# Substitutions in a helical minibinder against an ArsR/SmtB family metalloregulator

The binder covered a largely helical patch of its target, an ArsR/SmtB family transcription factor from Alteromonadales, where basic side chains lay beside the nonpolar surfaces of proline, alanine and leucine.

Target sequence: MNPTEFYKNLADDIRLKSILLIAQEGELCVCELMTALAESSQPKISRHLALLKSSGLLLTRKQKQWVFYTINPDIPAWAQQVITLTLKENIDFITSNLQALDIMGARPERIASCCE

Starting binder, 88 residues: NIEKIIIIKIIISIFKSIKSVLEERDMYIFQIIEDLKDQVFETGDGGEKEELQEKIAELEAIQNELDKKINFLIRLIRILRRELRRLQ

Structure prediction before any mutation:
């Protein structure tokens, strides 16, 4: 992954917040991200996540009918460090999104209710 | 009940197939919109920038209609899966 592509993928509020939320939480599904981002359109979130996956920034794992997104552990160390630093130094950027996620409740219960 | 279960599974499969086609079109349009936004950023003020922004708005309208159809299929599939669980 070259740096231009990396920063282009992150130069969007939905994509940047999604990356930071996933990095903070470890993994998230589409419905958790919809709630955290206050976005009612699943296809809108899904196409942003698809772009991040196709770029190599995210990996998916499937469980039942759910798809969970994680930061790809094989991205270059400099890219991982940029994500980590951005999250650490700009937590206020996603504070409201984290609060919305907390209102959903804890796992595993929020995953069951989200995907039924 | 066996016949109902088979019919419901077939309908779900058809809706999933239609949803997949719409999602592919949706992603294609999304990539074009992202490319046009890059061009708007690089273009000075004037008629050329305005034309690009009008094209983006047209494509976003098409994308919104695709999103409505995709959301509708998502809801239909959920309803059918609930009915399938009830019958099983």
């Amino acid at each position: 992954m070259n740096p231009t592509e990396f920063y282009k993928n992150l130069a969007d509020d939905i994509r940047l917040k999604s990356i930071l939320l996933i990095a903070q939480e470890g993994e998230l599904c589409v419905c958790e991200l919809m709630t955290a981002l206050a976005e009612s359109s699943q296809p809108k979130i899904s196409r942003h996540l698809a772009l991040l996956k196709s770029s190599g920034l995210l990996l998916t794992r499937k469980q039942k009918q759910w798809v969970f997104y994680t930061i790809n552990p094989d991205i270059p160390a400099w890219a991982q460090q940029v994500i980590t630093l951005t999250l650490k130094e700009n937590i206020d950027f996603i504070t409201s999104n984290l609060q919305a996620l907390d209102i959903m409740g804890a796992r595993p219960e929020r995953i069951a209710s989200c995907c039924e | 009940n066996i016949e109902k279960i088979i019919i419901i599974k077939i309908i779900i499969s058809i809706f999933k197939s239609i949803k997949s086609v719409l999602e592919e079109r949706d992603m294609y349009i999304f990539q074009i919109i992202e490319d046009l936004k890059d061009q708007v950023f690089e273009t000075g003020d004037g008629g050329e920038k305005e034309e690009l922004q009008e094209k983006i708005a047209e494509l976003e309208a098409i994308q919104n209609e695709l999103d409505k159809k995709i959301n509708f299929l998502i809801r239909l599939i959920r309803i059918l899966r609930r009915e399938l669980r009830r019958l099983q």

All structures and changes in binding came from computation, not experiment. In the starting model, binder D26, M27, F30 and E34 met the target from helix 1, and Q63, D67, I70, N71 and I74 from helix 2. Each variant was made from the running best and compared with it, and substitutions were carried forward only where stated.

Variant 1. F30V+N71E changed the phenylalanine that lay against target R47, H48 and L51, and the asparagine beside target P43. Predicted binding was weaker. V30 no longer reached H48, while E71 kept the P43 contact and added a hydrogen bond to target S41. Lost ring packing was a plausible cause, although the substitutions were not separated.

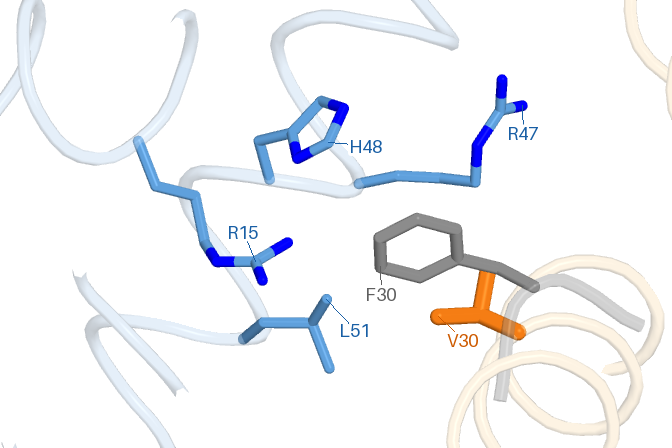
F30V near target R15, R47, H48 and L51, with the old side chain gray, the new one orange and target residues blue. In every panel, a dashed line is a polar contact in that particular model; the discussion ignores those that don't recur across predictions.

Variant 2. In Q63Y+I70V, the original glutamine had packed against and hydrogen-bonded to target R47, and the isoleucine had rested on target P43. The pair gave much weaker predicted binding, and the binder could not be placed reliably. A bulky ring near R47 or reduced cover over P43 could have been responsible.

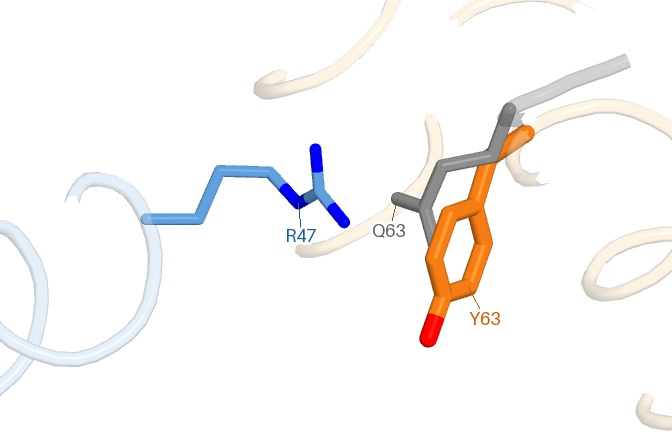
Q63Y beside target R47.

Variant 3. I74V+R82K shortened an isoleucine that touched target Q42 and replaced an arginine with no consistent target contact. Binding was predicted to be weaker. Neither new residue held a contact, suggesting that valine was too short to reach Q42, though an effect of R82K could not be excluded.

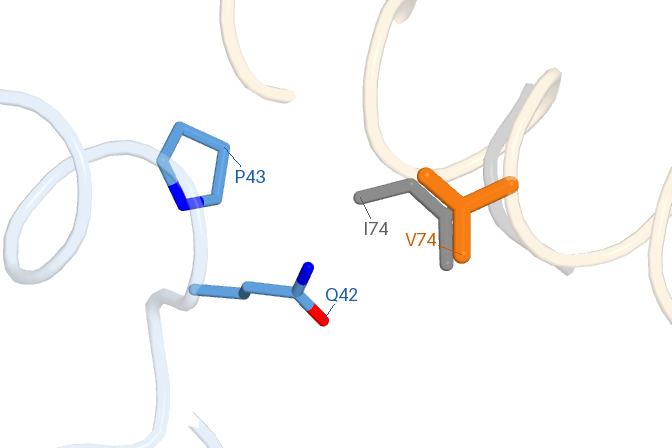
I74V near target Q42 and P43.

Variant 4. F30Y added a hydroxyl to the ring lying against target R47, H48 and L51. This alone made predicted binding much weaker, leaving no dependable model of the complex. The site probably lacked room for the hydroxyl, or a partner to compensate for burying it.

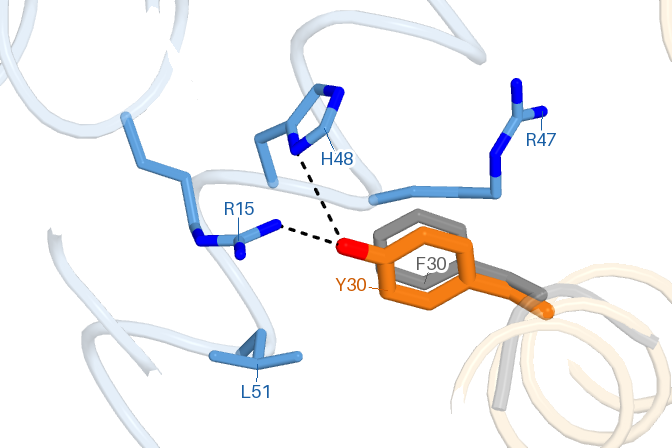
F30Y among target R15, R47, H48 and L51.

Variant 5. F30A+D67A removed the same ring, along with an aspartate that touched target P43 and formed a salt bridge with target R47. Predicted binding was much weaker, and the binder's position became uncertain. Alanines presumably supplied neither the broad nonpolar surface nor the complementary charge.

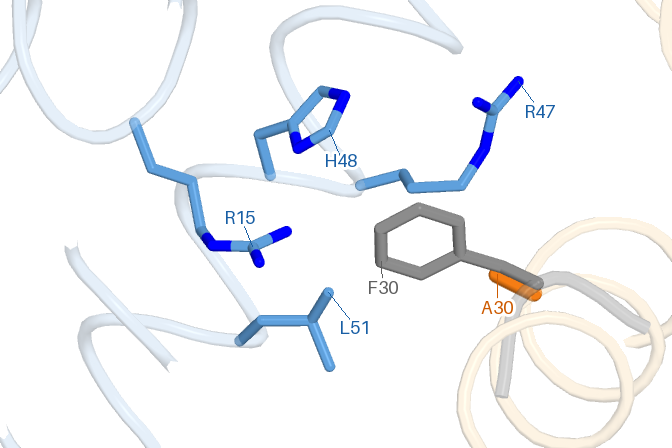
F30A with target R15, R47, H48 and L51.

Variant 6. D26Q+N71Y neutralized another salt-bridge partner of target R47 and put a ring in place of the asparagine on target P43. The result was much weaker predicted binding, with no trustworthy arrangement of the chains. Both side chains grew, so crowding at either site was possible.

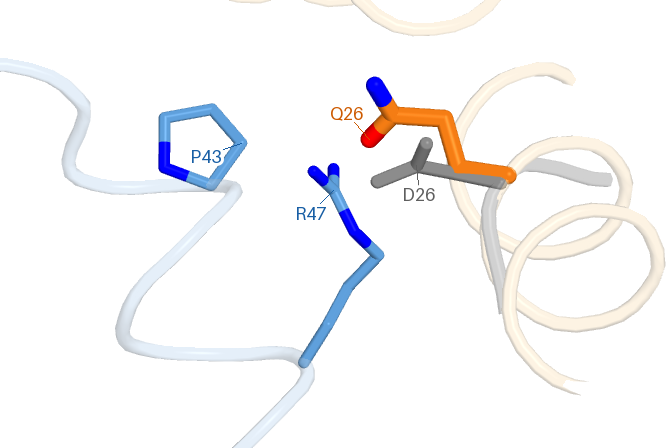
D26Q near target P43 and R47.

Variant 7. F30Y+R81Q combined tyrosine at the site facing target R47, H48 and L51 with replacement of a helix 2 arginine that had no steady target partner. Predicted binding was again much weaker, and no reliable complex emerged. F30Y had been enough to do this in variant 4, making it the likely cause.

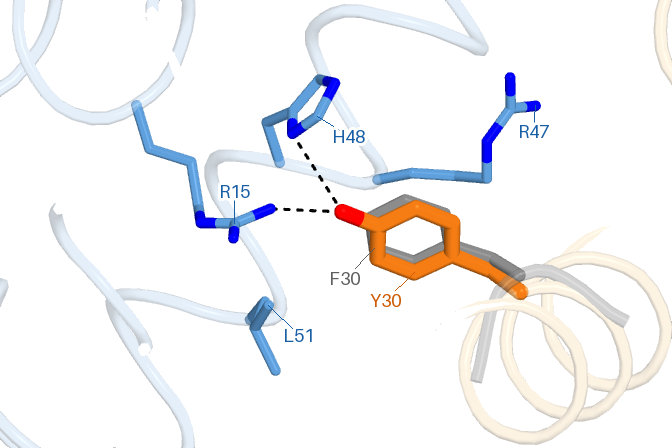
F30Y beside target R15, R47, H48 and L51.

Variant 8. D26Y exchanged the helix 1 aspartate paired with target R47 for a large, neutral aromatic residue. Binding was predicted to be much weaker. With the binder's placement unresolved, the reason could only be inferred: added bulk, perhaps compounded by less negative charge around R47.

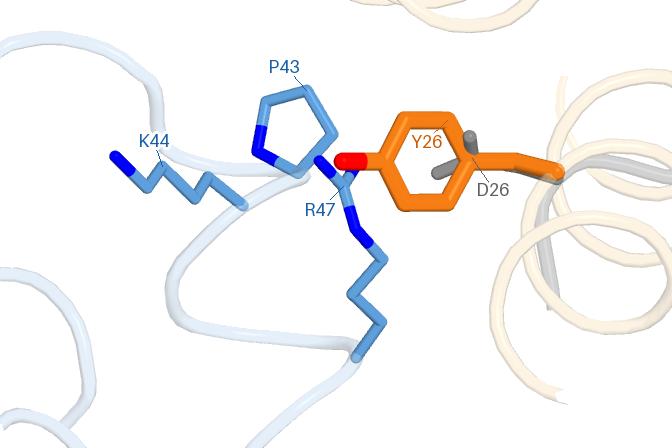
D26Y laid onto the earlier design's pose, with target P43, K44 and R47.

Variant 9. D67A, on its own, truncated the aspartate that touched target P43 and paired with target R47. Predicted binding became weaker. A67 still touched P43, but the salt bridge disappeared, as did the hydrogen bond from binder Q63 to R47. The carboxylate may therefore have both attracted the arginine and positioned it for neighboring contacts.

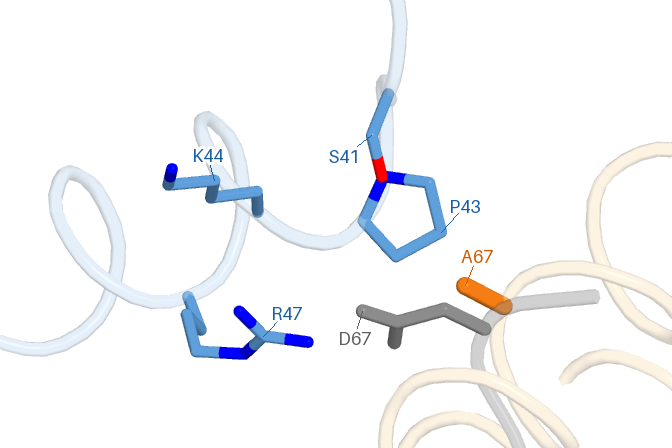
D67A near target S41, P43, K44 and R47.

Variant 10. D26Y+Q63D removed an acid paired with target R47 and introduced one where glutamine had hydrogen-bonded to that arginine. Predicted binding was essentially unchanged. Y26 lay against target P43, K44 and R47, and D63 formed a salt bridge with R47. Binder D67 lost its P43 and R47 contacts and, like N71, hydrogen-bonded to target S41, while binder I74 shifted from target Q42 to P43. Comparison with variant 8 indicated that Q63D offset the tyrosine's cost, possibly by giving R47 a new acidic partner.

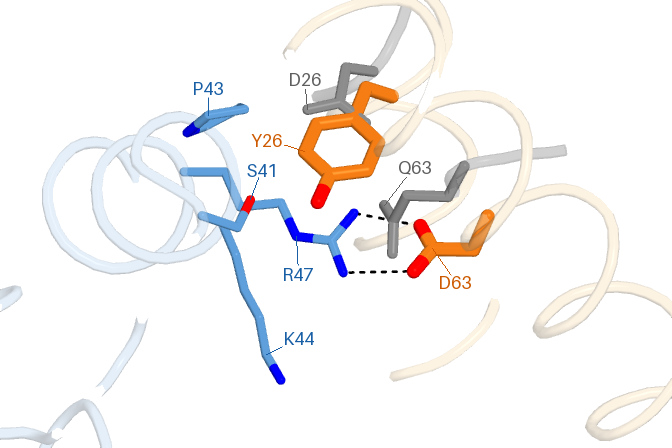
D26Y+Q63D with target S41, P43, K44 and R47.

Variant 11. D26L+N71F placed hydrophobic residues where aspartate had met target R47 and asparagine had met target P43. Much weaker predicted binding followed, without a credible bound arrangement. As in variant 6, larger side chains may have fitted poorly, but neither could be singled out.

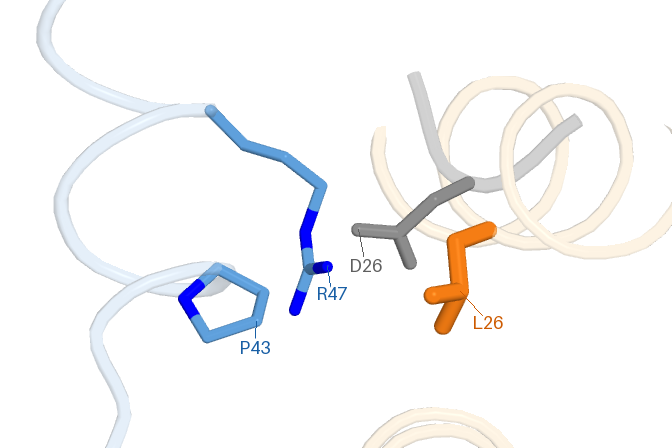
D26L beside target P43 and R47.

Variant 12. D26S replaced the aspartate that packed and paired with target R47 by a small, neutral residue. Predicted binding stayed about the same, and the substitution was not kept. S26 hydrogen-bonded to R47, suggesting that a compact polar group could stand in for the charge here.

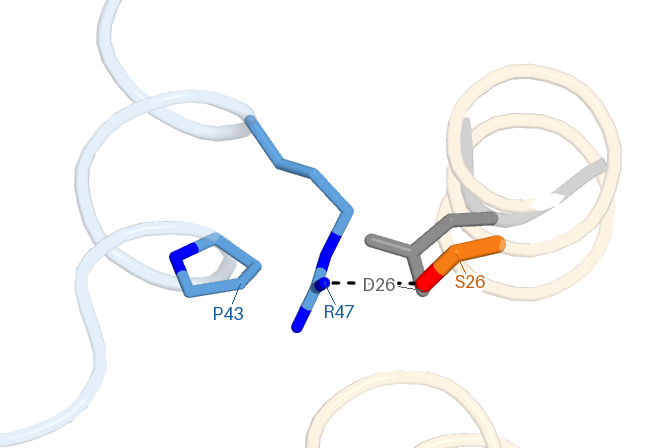
D26S near target P43 and R47.

Variant 13. D67F substituted an aromatic ring for the acid contacting target P43 and R47. Predicted binding was much weaker, and the complex could not be modelled with confidence. The penalty exceeded that of alanine, so the ring probably added crowding to the loss of the salt bridge.

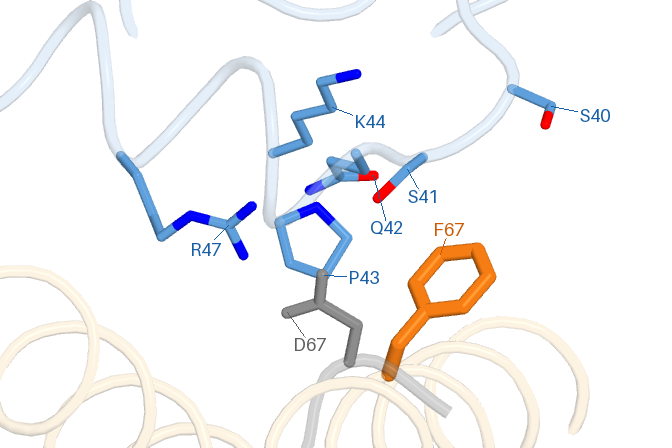
D67F among target S40, S41, Q42, P43, K44 and R47.

Variant 14. I11K+Q63L changed a helix 1 isoleucine without a steady target contact and the glutamine hydrogen-bonded to target R47. Predicted binding was stronger, and this variant became the running best. L63 packed against R47, binder N71 gained a hydrogen bond to target S41, and K11 made no lasting contact. Leucine may have suited the hydrocarbon portion of the arginine, although an indirect contribution from K11 remained possible.

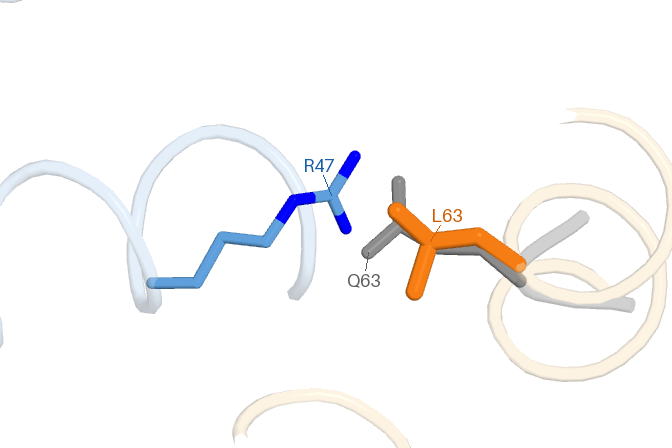
Q63L beside target R47.

Variant 15. L63W+I74H introduced rings in place of the leucine on target R47 and the isoleucine on target Q42. The pair made predicted binding much weaker and left the binder without a well-defined position. Together with variant 2, this suggested that position 63 accommodated aromatic residues poorly, though each variant carried another substitution.

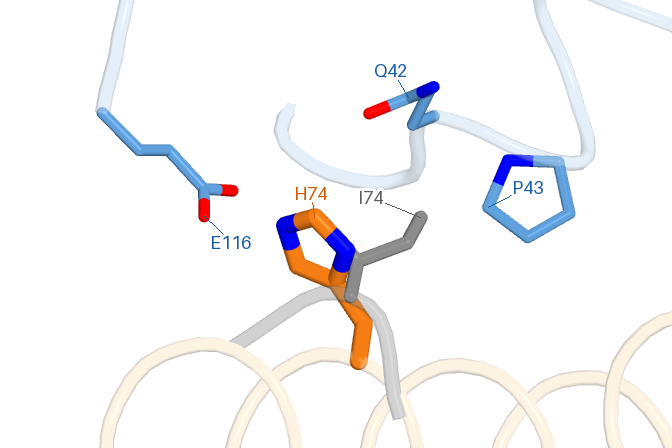
I74H near target Q42, P43 and E116.

Variant 16. D26S again removed the helix 1 salt bridge to target R47, now in a binder carrying K11 and L63. This time predicted binding was stronger, and S26 joined the running best. The serine packed against R47, while the hydrogen bond from binder N71 to target S41 was lost. These contacts did not readily explain the gain, but the contrast with variant 12 suggested that the value of serine depended on the other residues around R47.

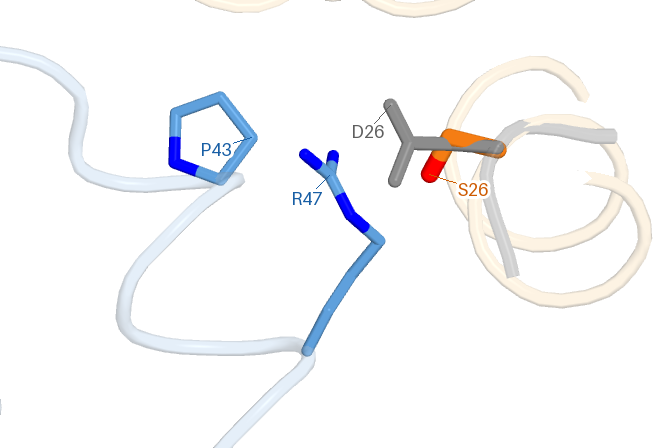
D26S with target P43 and R47.

Variant 17. D67G+R78K removed the aspartate side chain contacting target P43 and R47, and exchanged an arginine resting on target E116. Binding was predicted to be weaker. K78 kept the E116 contact, whereas G67 only grazed P43 and offered no salt bridge. The resemblance to D67A pointed to the missing acid, and glycine may also have loosened the helix.

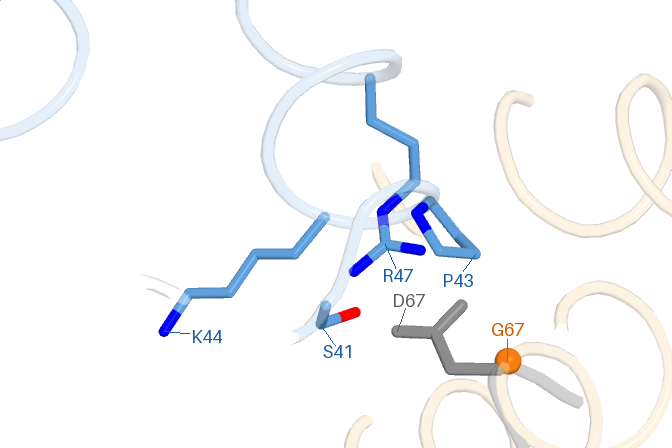
D67G near target S41, P43, K44 and R47.

Variant 18. V21P+I70M altered a helix 1 valine with no regular target contact and the isoleucine lying on target P43. Stronger predicted binding resulted, and both substitutions were carried forward. M70 stayed on P43, which binder I74 now also touched and D67 no longer did, and N71 regained its hydrogen bond to target S41. Flexible methionine may have let helix 2 settle more favorably. P21 had no steady target contact, but proline can bend a helix, so its role remained open.

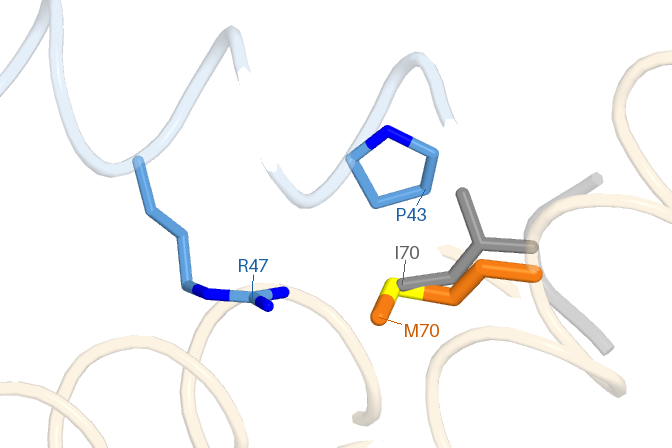
I70M beside target P43 and R47.

Variant 19. M27I+N71L replaced the methionine lying against target R47 and A50, and the asparagine that touched target P43 and hydrogen-bonded to target S41. Predicted binding was weaker. I27 only brushed R47 and A50, L71 kept P43 without the hydrogen bond, and binder S26 lost its packing against R47. Either the shorter reach of isoleucine or the missing amide could have contributed.

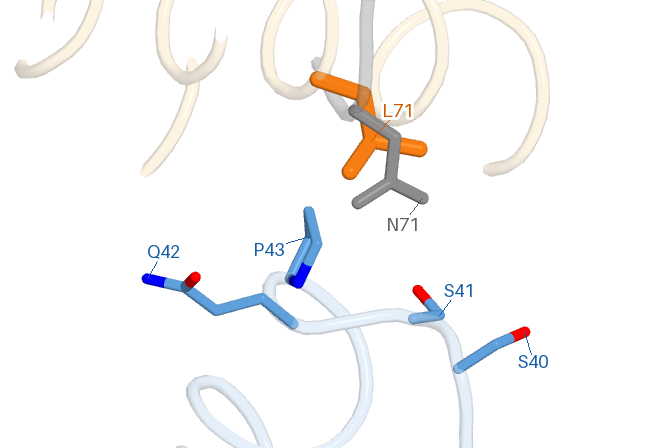
N71L among target S40, S41, Q42 and P43.

The best design overall was variant 18, which carried I11K+V21P+D26S+Q63L+I70M. Its predicted binding was much stronger than that of the starting binder, and its interface was modelled with confidence.

Final sequence: NIEKIIIIKIKISIFKSIKSPLEERSMYIFQIIEDLKDQVFETGDGGEKEELQEKIAELEAILNELDKKMNFLIRLIRILRRELRRLQ

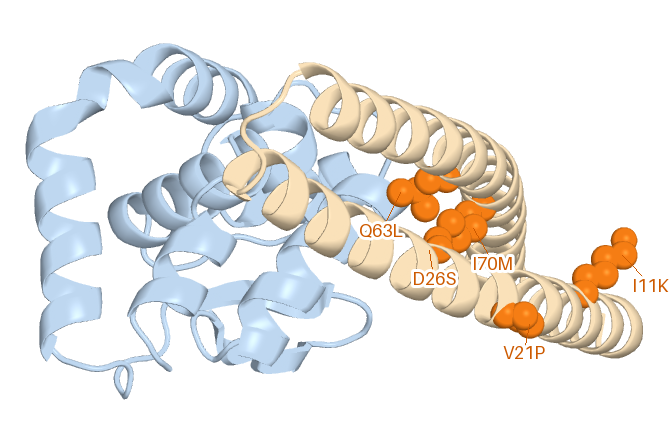
The final complex, with the target pale blue, the binder pale orange and side chains that differ from the start shown as orange spheres.

Overall, the predictions favored a binder that surrounded target R47 with nonpolar packing and a well-placed acid. Phenylalanine at binder position 30 spanned target R47, H48 and L51, methionine at 27 reached R47 and A50, leucine at 63 lay against R47, and aspartate at 67 supplied the salt bridge. A small serine was preferred at 26 once K11 and L63 were present. Around target S41, Q42 and P43, the favored combination was a flexible hydrophobic residue at binder position 70, a hydrogen-bonding asparagine at 71 and isoleucine at 74, although none was varied alone. Binder E34, D38 and R85 formed further, untested salt bridges with target R15, K8 and E116, respectively, with E34 also close to the like-charged target D12.

The predictions argued against adding a hydroxyl to binder F30, removing the acid at 67, or placing tyrosine at 26 without a compensating acid at 63. With less certainty, because the substitutions came in pairs, they also disfavored smaller residues at 30 and 74 and aromatic rings at 63 and 71.